# Reading a Nanobody Interface on an AhpD-Family Protein

The target, a bacterial alkylhydroperoxidase AhpD family core domain protein: MSEFTLQTPDTAPGAARALLQGAQKQMGFVPNLYANLANAPAALEAYFGLSSQFDKTSFNPVERQVVLLTASVENGCEFCVAAHSMIARKMAKAPDDVVDALRNRTTVPDARLQALSSFTRSMVKERGWVAGAPLEAFLKAGFTHQQALEVVLGVSMKTLSNYANHLTGTLTNKEFSGEAWHRPA

The starting nanobody (VHH), 122 residues, numbered sequentially: QVQLQESGGGLVQPGGSLRLSCSASGSDYFIGPMGWYRQALGKQRELVANIAFAGRTNYIDSVKGRFTISRDNAKNMVYLQMNSLKPEDTAVYFCNAGVNRGFFGPHPEEYWGQGTQVTVSS

Predicted complex (target, then binder):
Amino acid sequence: MSEFTLQTPDTAPGAARALLQGAQKQMGFVPNLYANLANAPAALEAYFGLSSQFDKTSFNPVERQVVLLTASVENGCEFCVAAHSMIARKMAKAPDDVVDALRNRTTVPDARLQALSSFTRSMVKERGWVAGAPLEAFLKAGFTHQQALEVVLGVSMKTLSNYANHLTGTLTNKEFSGEAWHRPA
Amino acid sequence: QVQLQESGGGLVQPGGSLRLSCSASGSDYFIGPMGWYRQALGKQRELVANIAFAGRTNYIDSVKGRFTISRDNAKNMVYLQMNSLKPEDTAVYFCNAGVNRGFFGPHPEEYWGQGTQVTVSS
């Protein structure tokens, strides 16, 4: 399927080896995204760096998943939609109707979360050209200028992972299969 | 912040059993690995068993076949079933958890419980 090696905690080059070992110890498996990114240790380190900083944003856990899941749906990343669906439901405790709406591109049944998803979608689709009406709508919904830049951070994180997954043909791990998602035609 | 609370310690005769429980509470977190450590009087704290999020377990040799670790991810609970207890198992048992705000981080912050005393006396 892919010309890229699916690295393991025993085979990964350089600094990526310790990162895959840590992921396996914590999770009990290595996410295929990490295994593919490990072919370029700097890219894997950068992904973890972006993830770490995004977790420190002013968003709450549900809001963080709305950003990451929205971006992944817009980019059509099957792996990341499955993974973030699971995280959103089981870890962030996002309502199922919110997660389902994001996955299916229907109206999110929470006005604040819908506004966050709309701004995130615009950010991806317009490649950042959102300073006019989209930003105004985002602020009017009660978000801040700081949070607009934090959306940029989350979109950057998902652009890295979504593009890597597209390039490497990343298959969804079995641990995420309950949330399997297929890009619409 | 995450708070860990152990229960289930006590006094038991050699050959007896105890079941330790640990609950993790708090906000804005993902709990990755969980585990049990013990510290006997005058000794360093040592790993007893740990369990990854997806259920992969690890035990020290001295407890293999006697102790069983398990977890309930919906409740953020970890358990240690201790069978065939020996005087050498006497220690304070500490719950440990690795905590991230993001699911995919390789470097969780460690959190510890207050400990629960297990005493195995003849």

The site is mostly helical. On the target, M27, M86, I87, M91 and F176 form a greasy patch, with Y34, F48 and L19 nearby. Polar groups edge it: Q24, K25 and Q26 on one side, S51 and D55 on another. The nanobody meets it with three loops, CDR1 (around positions 28 to 33), CDR2 (52 to 56) and CDR3 (98 to 108).

Every structure and every verdict here comes from computation, not from an experiment, so whether any of these designs really binds is unknown. Each candidate is compared with the reference, the design carried forward so far, which at first is the starting nanobody.

## 1. F to W at position 104

In CDR3, the binder's F104 rests against the target's M27, P31, Y34, I87 and F176, and its backbone hydrogen-bonds to Y34. Can a larger aromatic ring take its place?

Predicted affinity stays about level, so the reference is unchanged. W104 keeps all five side-chain neighbors and adds A83, but the backbone hydrogen bond is gone. Tryptophan is probably tolerated because it is also broad, flat and greasy.

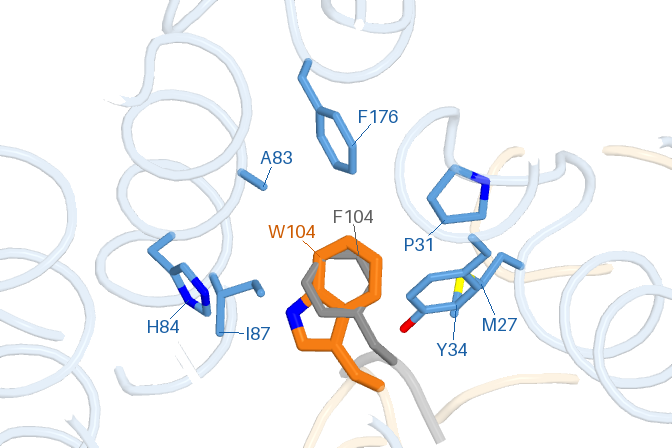
F to W at position 104: old side chain in gray, new one in orange, and the target's M27, P31, Y34, A83, H84, I87 and F176 in blue. Dashes in these pictures mark polar contacts in a single prediction; the text goes by what most predictions agree on, which may be fewer bonds.

## 2. G to R at position 32, F to L at position 104

What if F104 becomes leucine, greasy but without a ring, while G32 in CDR1, which only brushes the target's Q26, becomes a long, charged arginine?

Predicted affinity falls sharply, and the reference stays. The model finds no trustworthy placement for this candidate, so there are no contacts to interpret. The two swaps can't be told apart.

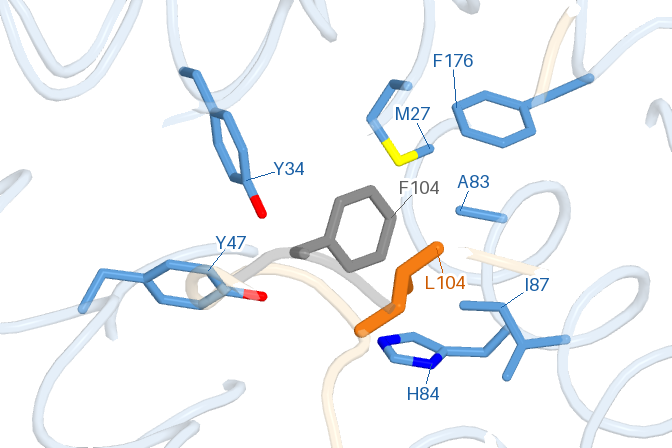
F to L at position 104, with the target's M27, Y34, Y47, A83, H84, I87 and F176.

## 3. F to N at position 30, F to G at position 103

F30 in CDR1 leans on the target's M91. F103 in CDR3 covers M27, M86, I87, M91 and F176. How much do these two rings matter?

The candidate's predicted affinity is far lower, and it is set aside. N30 still reaches M91, but G103 offers only a backbone hydrogen bond to D55. F104 picks up M91 and loses its bond to Y34, while N73 gains a backbone hydrogen bond to K93. Glycine has no side chain to cover the greasy patch, a likely part of the loss, though N30 may share in it.

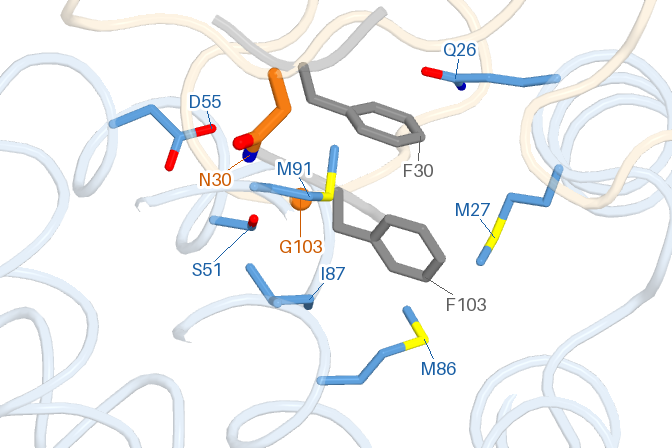
F to G at position 103 and F to N at position 30, with the target's Q26, M27, S51, D55, M86, I87 and M91.

## 4. R to K at position 56

R56 in CDR2 hydrogen-bonds to the target's Q24. Does lysine, with the same charge but a simpler tip, serve as well?

Predicted affinity rises, and this candidate becomes the reference. K56 gives up Q24 and settles against G28. Elsewhere F30 reaches A92 and F104 reaches G22 and A23, while F103 loses M86, F104 its bond to Y34, and P106 its contact with F48. These mixed changes don't clearly explain the gain.

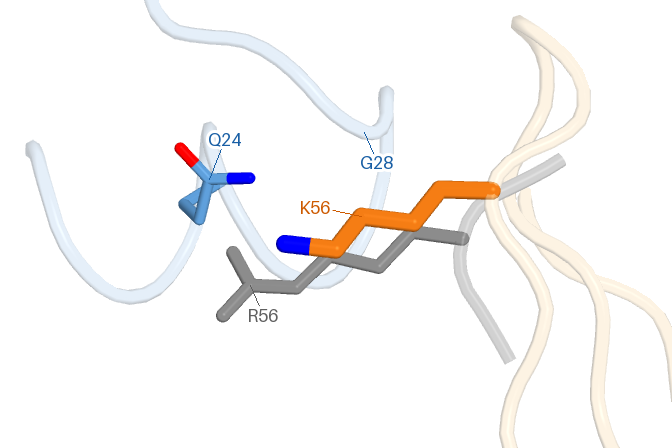
R to K at position 56, with the target's Q24 and G28.

## 5. D to G at position 28, F to I at position 53, P to Y at position 106

D28 touches the target's P61. F53 in CDR2 pairs backbone to backbone with Q26 and covers M86 and M91. P106 in CDR3 lies lightly near L19. What happens when all three change?

A steep drop in predicted affinity follows, and the reference holds. I53 keeps the backbone pairing but loses both methionines, and G28 has only a faint contact with P61 and R64. Y106 does gain L19 and F48. Isoleucine, smaller and not aromatic, probably covers the methionines less well, but the three swaps aren't separated.

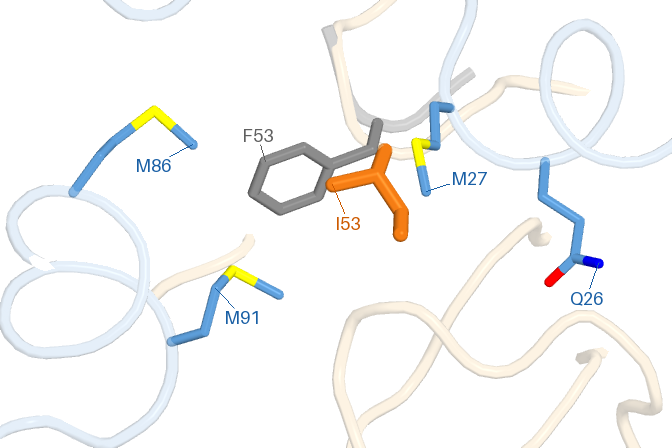
F to I at position 53, with the target's Q26, M27, M86 and M91.

## 6. F to W at position 53, F to Y at position 103

Now F53 grows into tryptophan, and F103, which covers the target's M27, I87, M91 and F176, gains a hydroxyl. Do larger and more polar rings help?

Predicted affinity is lower, and the reference remains. W53 keeps its old contacts and adds M27, but the binder shifts and Y103 has only slight contact with S51, D55 and I87. Y103's lost greasy contact may outweigh W53's gain, though neither swap was tried alone.

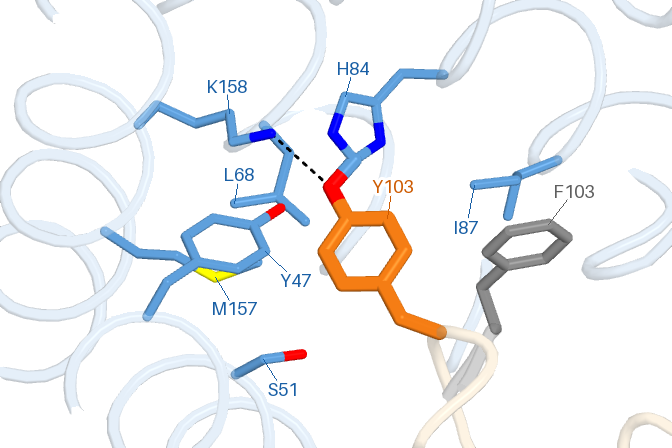
F to Y at position 103, with the target's Y47, S51, L68, H84, I87, M157 and K158.

## 7. P to L at position 33, F to W at position 53, F to Y at position 103

Keep that same pair, and add one swap: P33 in CDR1, which sits against the target's Q26, becomes leucine. Is that enough to matter?

It is: predicted affinity is higher than the reference's, and all three swaps are carried forward. L33 covers K25 and Q26 and adds backbone hydrogen bonding to Q26. W53 touches M27, F29, M86 and M91, while Y103 moves to F48, S51, S52 and D55. Only L33 separates this candidate from the previous one, so it accounts for the difference between them. Leucine's backbone is freer to hydrogen-bond than proline's, a likely reason.

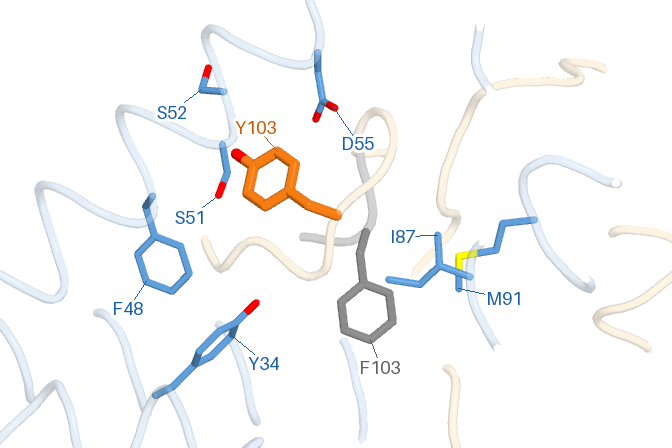
F to Y at position 103, with the target's Y34, F48, S51, S52, D55, I87 and M91.

## 8. L to S at position 33, A to L at position 52, R to V at position 101

L33 now holds the target's K25 and Q26, A52 touches M27, and R101 lies against D55, though near the like-charged R64. Can these three be exchanged?

Predicted affinity falls a long way, and the reference stays. S33 keeps one backbone hydrogen bond to Q26 but loses its side-chain contacts, L52 turns to K25 and G28, and V101 hardly meets D55. Losing the opposite-charge partner of D55 may contribute, but the swaps came together.

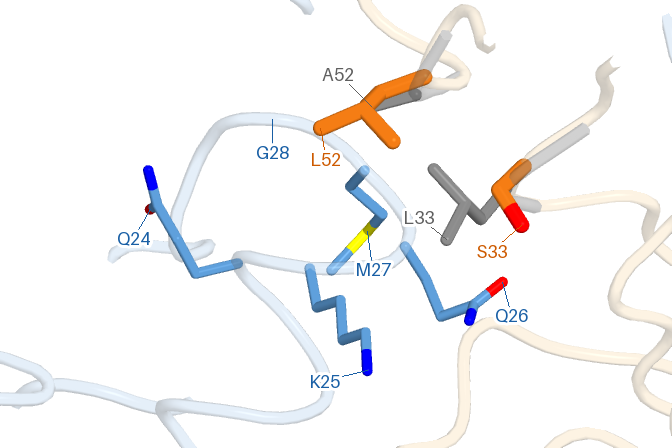
A to L at position 52 and L to S at position 33, with the target's Q24, K25, Q26, M27 and G28.

## 9. G to A at position 102, G to S at position 105

Two CDR3 glycines have only light contact: G102 with the target's D55, Q65 and I87, and G105 with Q26. Can such small additions change anything?

Predicted affinity rises, and both swaps join the reference. A102 and S105 still touch the target only lightly, A102 near S51 and D55 and S105 near Q26. Meanwhile Y103 gains M91 and P106 gains A23. That added greasy contact may help, but the swaps' separate shares are unknown.

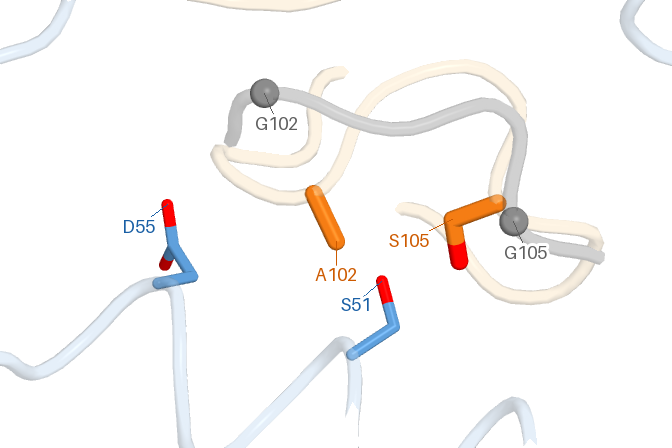
G to A at position 102 and G to S at position 105, with the target's S51 and D55.

## 10. A to K at position 54, Y to F at position 103, P to L at position 106

A54 pairs its backbone with the target's M27 and touches F29. Y103 covers I87 and M91, and P106 covers L19, G22, A23 and F48. Would a charge at 54 and greasier residues at 103 and 106 do better?

The candidate's predicted affinity is much lower, so the reference is kept. K54 keeps its contacts and reaches the oppositely charged E175, and F103 adds M27. But L106 keeps only L19, and L33 loses its contacts with Q26, a probable contributor. No single swap can be blamed.

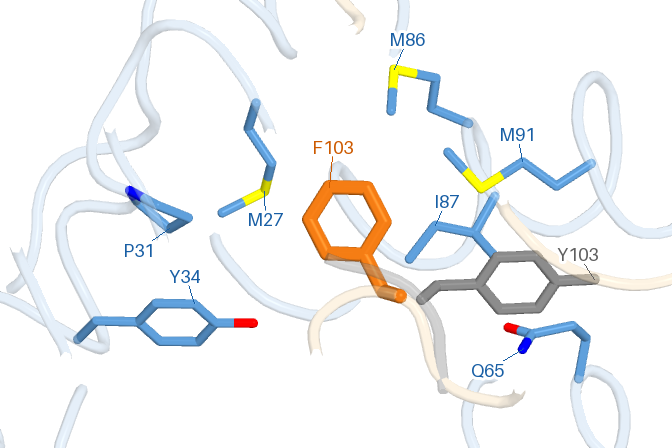
Y to F at position 103, with the target's M27, P31, Y34, Q65, M86, I87 and M91.

## 11. A to Y at position 102, F to V at position 104, P to Y at position 106

F104 now spans the target's M27, M86, I87, M91 and F176, with a backbone hydrogen bond to Y34. A102 is lightly placed by S51 and D55, and P106 still covers its four neighbors. Can bulk at 102 and 106 make up for a small V104?

Predicted affinity drops heavily, and the reference stands. Y102 gains D55, Y106 keeps L19 and F48, and A74 gains a backbone hydrogen bond to K93, but V104 touches only F48. Valine is probably too small to cover the patch, though the other swaps may also cost.

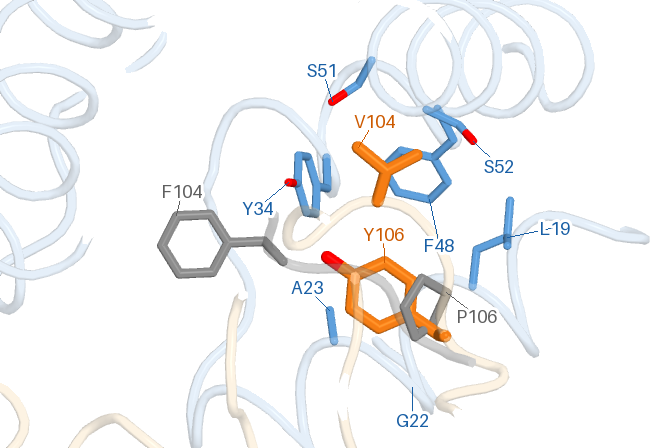
F to V at position 104 and P to Y at position 106, the old binder laid onto the new pose, with the target's L19, G22, A23, Y34, F48, S51 and S52.

## 12. P to Q at position 106

This time P106, against the target's L19, G22, A23 and F48, changes alone. Does a polar side chain suit this spot?

Predicted affinity is lower, and the reference is unchanged. Q106 keeps only L19. D28 loses P61, L33 its backbone pairing with Q26, and F104 its bond to Y34. A polar glutamine is likely a poor match for these mostly greasy neighbors.

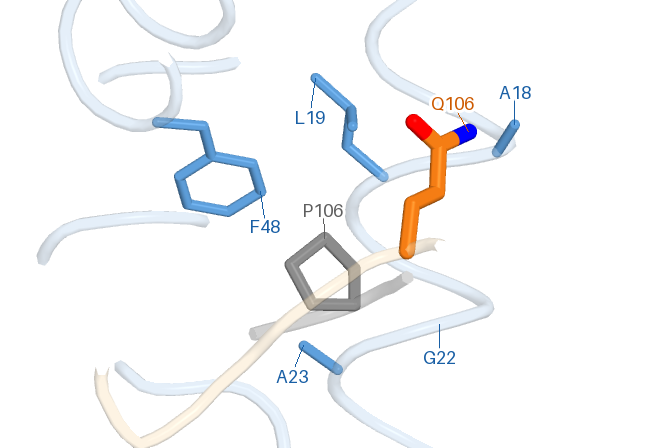
P to Q at position 106, with the target's A18, L19, G22, A23 and F48.

## 13. G to H at position 98

G98, at the start of CDR3, comes only lightly near the target's Q26. Would a side chain that can hydrogen-bond help?

Predicted affinity barely moves, so the reference stays. H98 does hydrogen-bond to Q26 and lies against it, and A102 gains a backbone hydrogen bond to D55. The contacts don't show why these additions bring no gain.

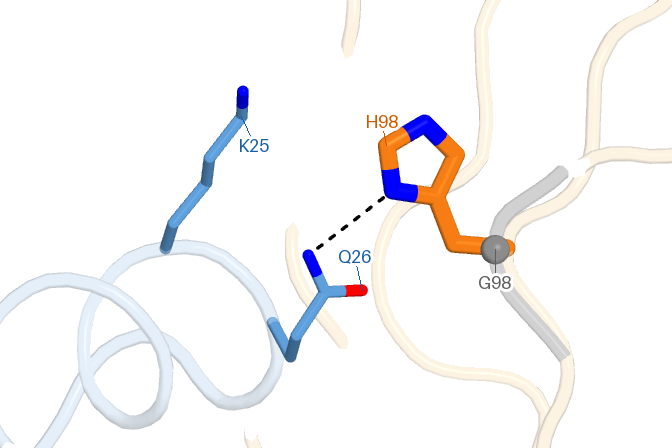
G to H at position 98, with the target's K25 and Q26.

## 14. G to T at position 98

What about threonine, smaller than histidine but also polar, at the same lightly placed G98?

Here predicted affinity falls, and the reference is kept. T98 still only grazes Q26. N100 gains a hydrogen bond to Q26, A102 a backbone one to D55, and Y103 meets Y34, yet L33 loses its contacts with Q26. That loss is the likeliest cost.

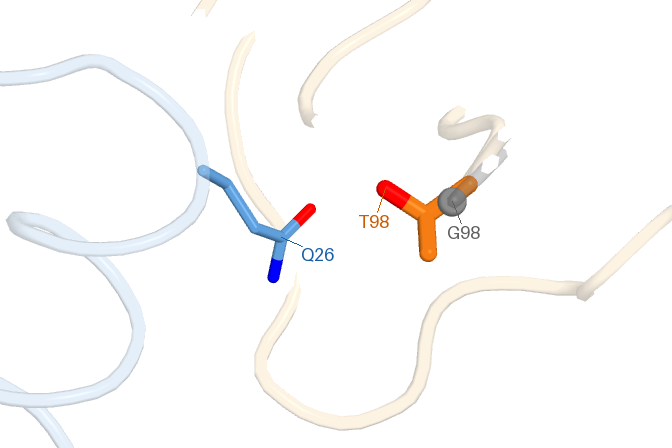
G to T at position 98, with the target's Q26.

## 15. K to R at position 56

K56 now lies only lightly near the target's Q24 and G28. Does restoring the original arginine undo the earlier gain?

Predicted affinity is essentially unchanged, and the reference keeps its lysine. R56 makes fuller contact with Q24 and G28, to no visible benefit. Both side chains are long and positively charged, which probably makes them interchangeable here.

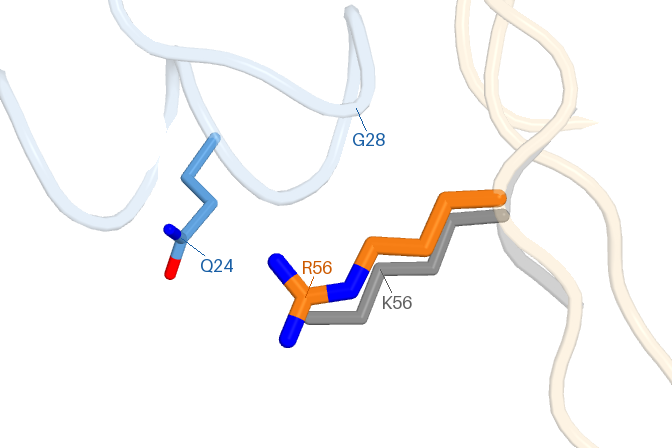
K to R at position 56, with the target's Q24 and G28.

## The design that emerges

The overall best is the reference set at candidate 9. It carries K56, L33, W53, Y103, A102 and S105, and its predicted affinity is far higher than the starting design's: QVQLQESGGGLVQPGGSLRLSCSASGSDYFIGLMGWYRQALGKQRELVANIAWAGKTNYIDSVKGRFTISRDNAKNMVYLQMNSLKPEDTAVYFCNAGVNRAYFSPHPEEYWGQGTQVTVSS

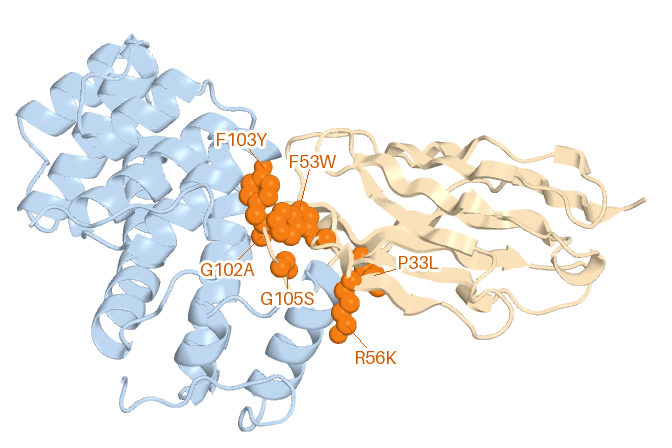
The whole final complex, target in pale blue and binder in pale orange, with the side chains that differ from the start as orange spheres.

## What this target wants from a binder

The predictions favor broad, greasy side chains over the target's methionine-rich patch. At 104, phenylalanine and tryptophan do about equally well, while leucine and valine appear only in candidates that fall sharply, always with other swaps. At 53, an aromatic looks best: tryptophan is in the final design, and isoleucine came with a steep drop, though not alone. At 103, tyrosine works in the right company, and glycine looks unwise.

Position 33 has the clearest gain. Leucine there holds K25 and Q26, and candidates that weaken its grip on Q26 tend to fall. At 106, keep proline: glutamine is worse on its own, and leucine and tyrosine appear only in losing combinations.

At 56, a long positive side chain suffices; lysine's early advantage over arginine did not recur. At 98, glycine is a safe choice, since histidine adds nothing and threonine costs. Alanine at 102 and serine at 105 helped as a pair, so their separate worth is open. Above all, avoid shrinking the aromatics or putting polar groups against L19 and F48.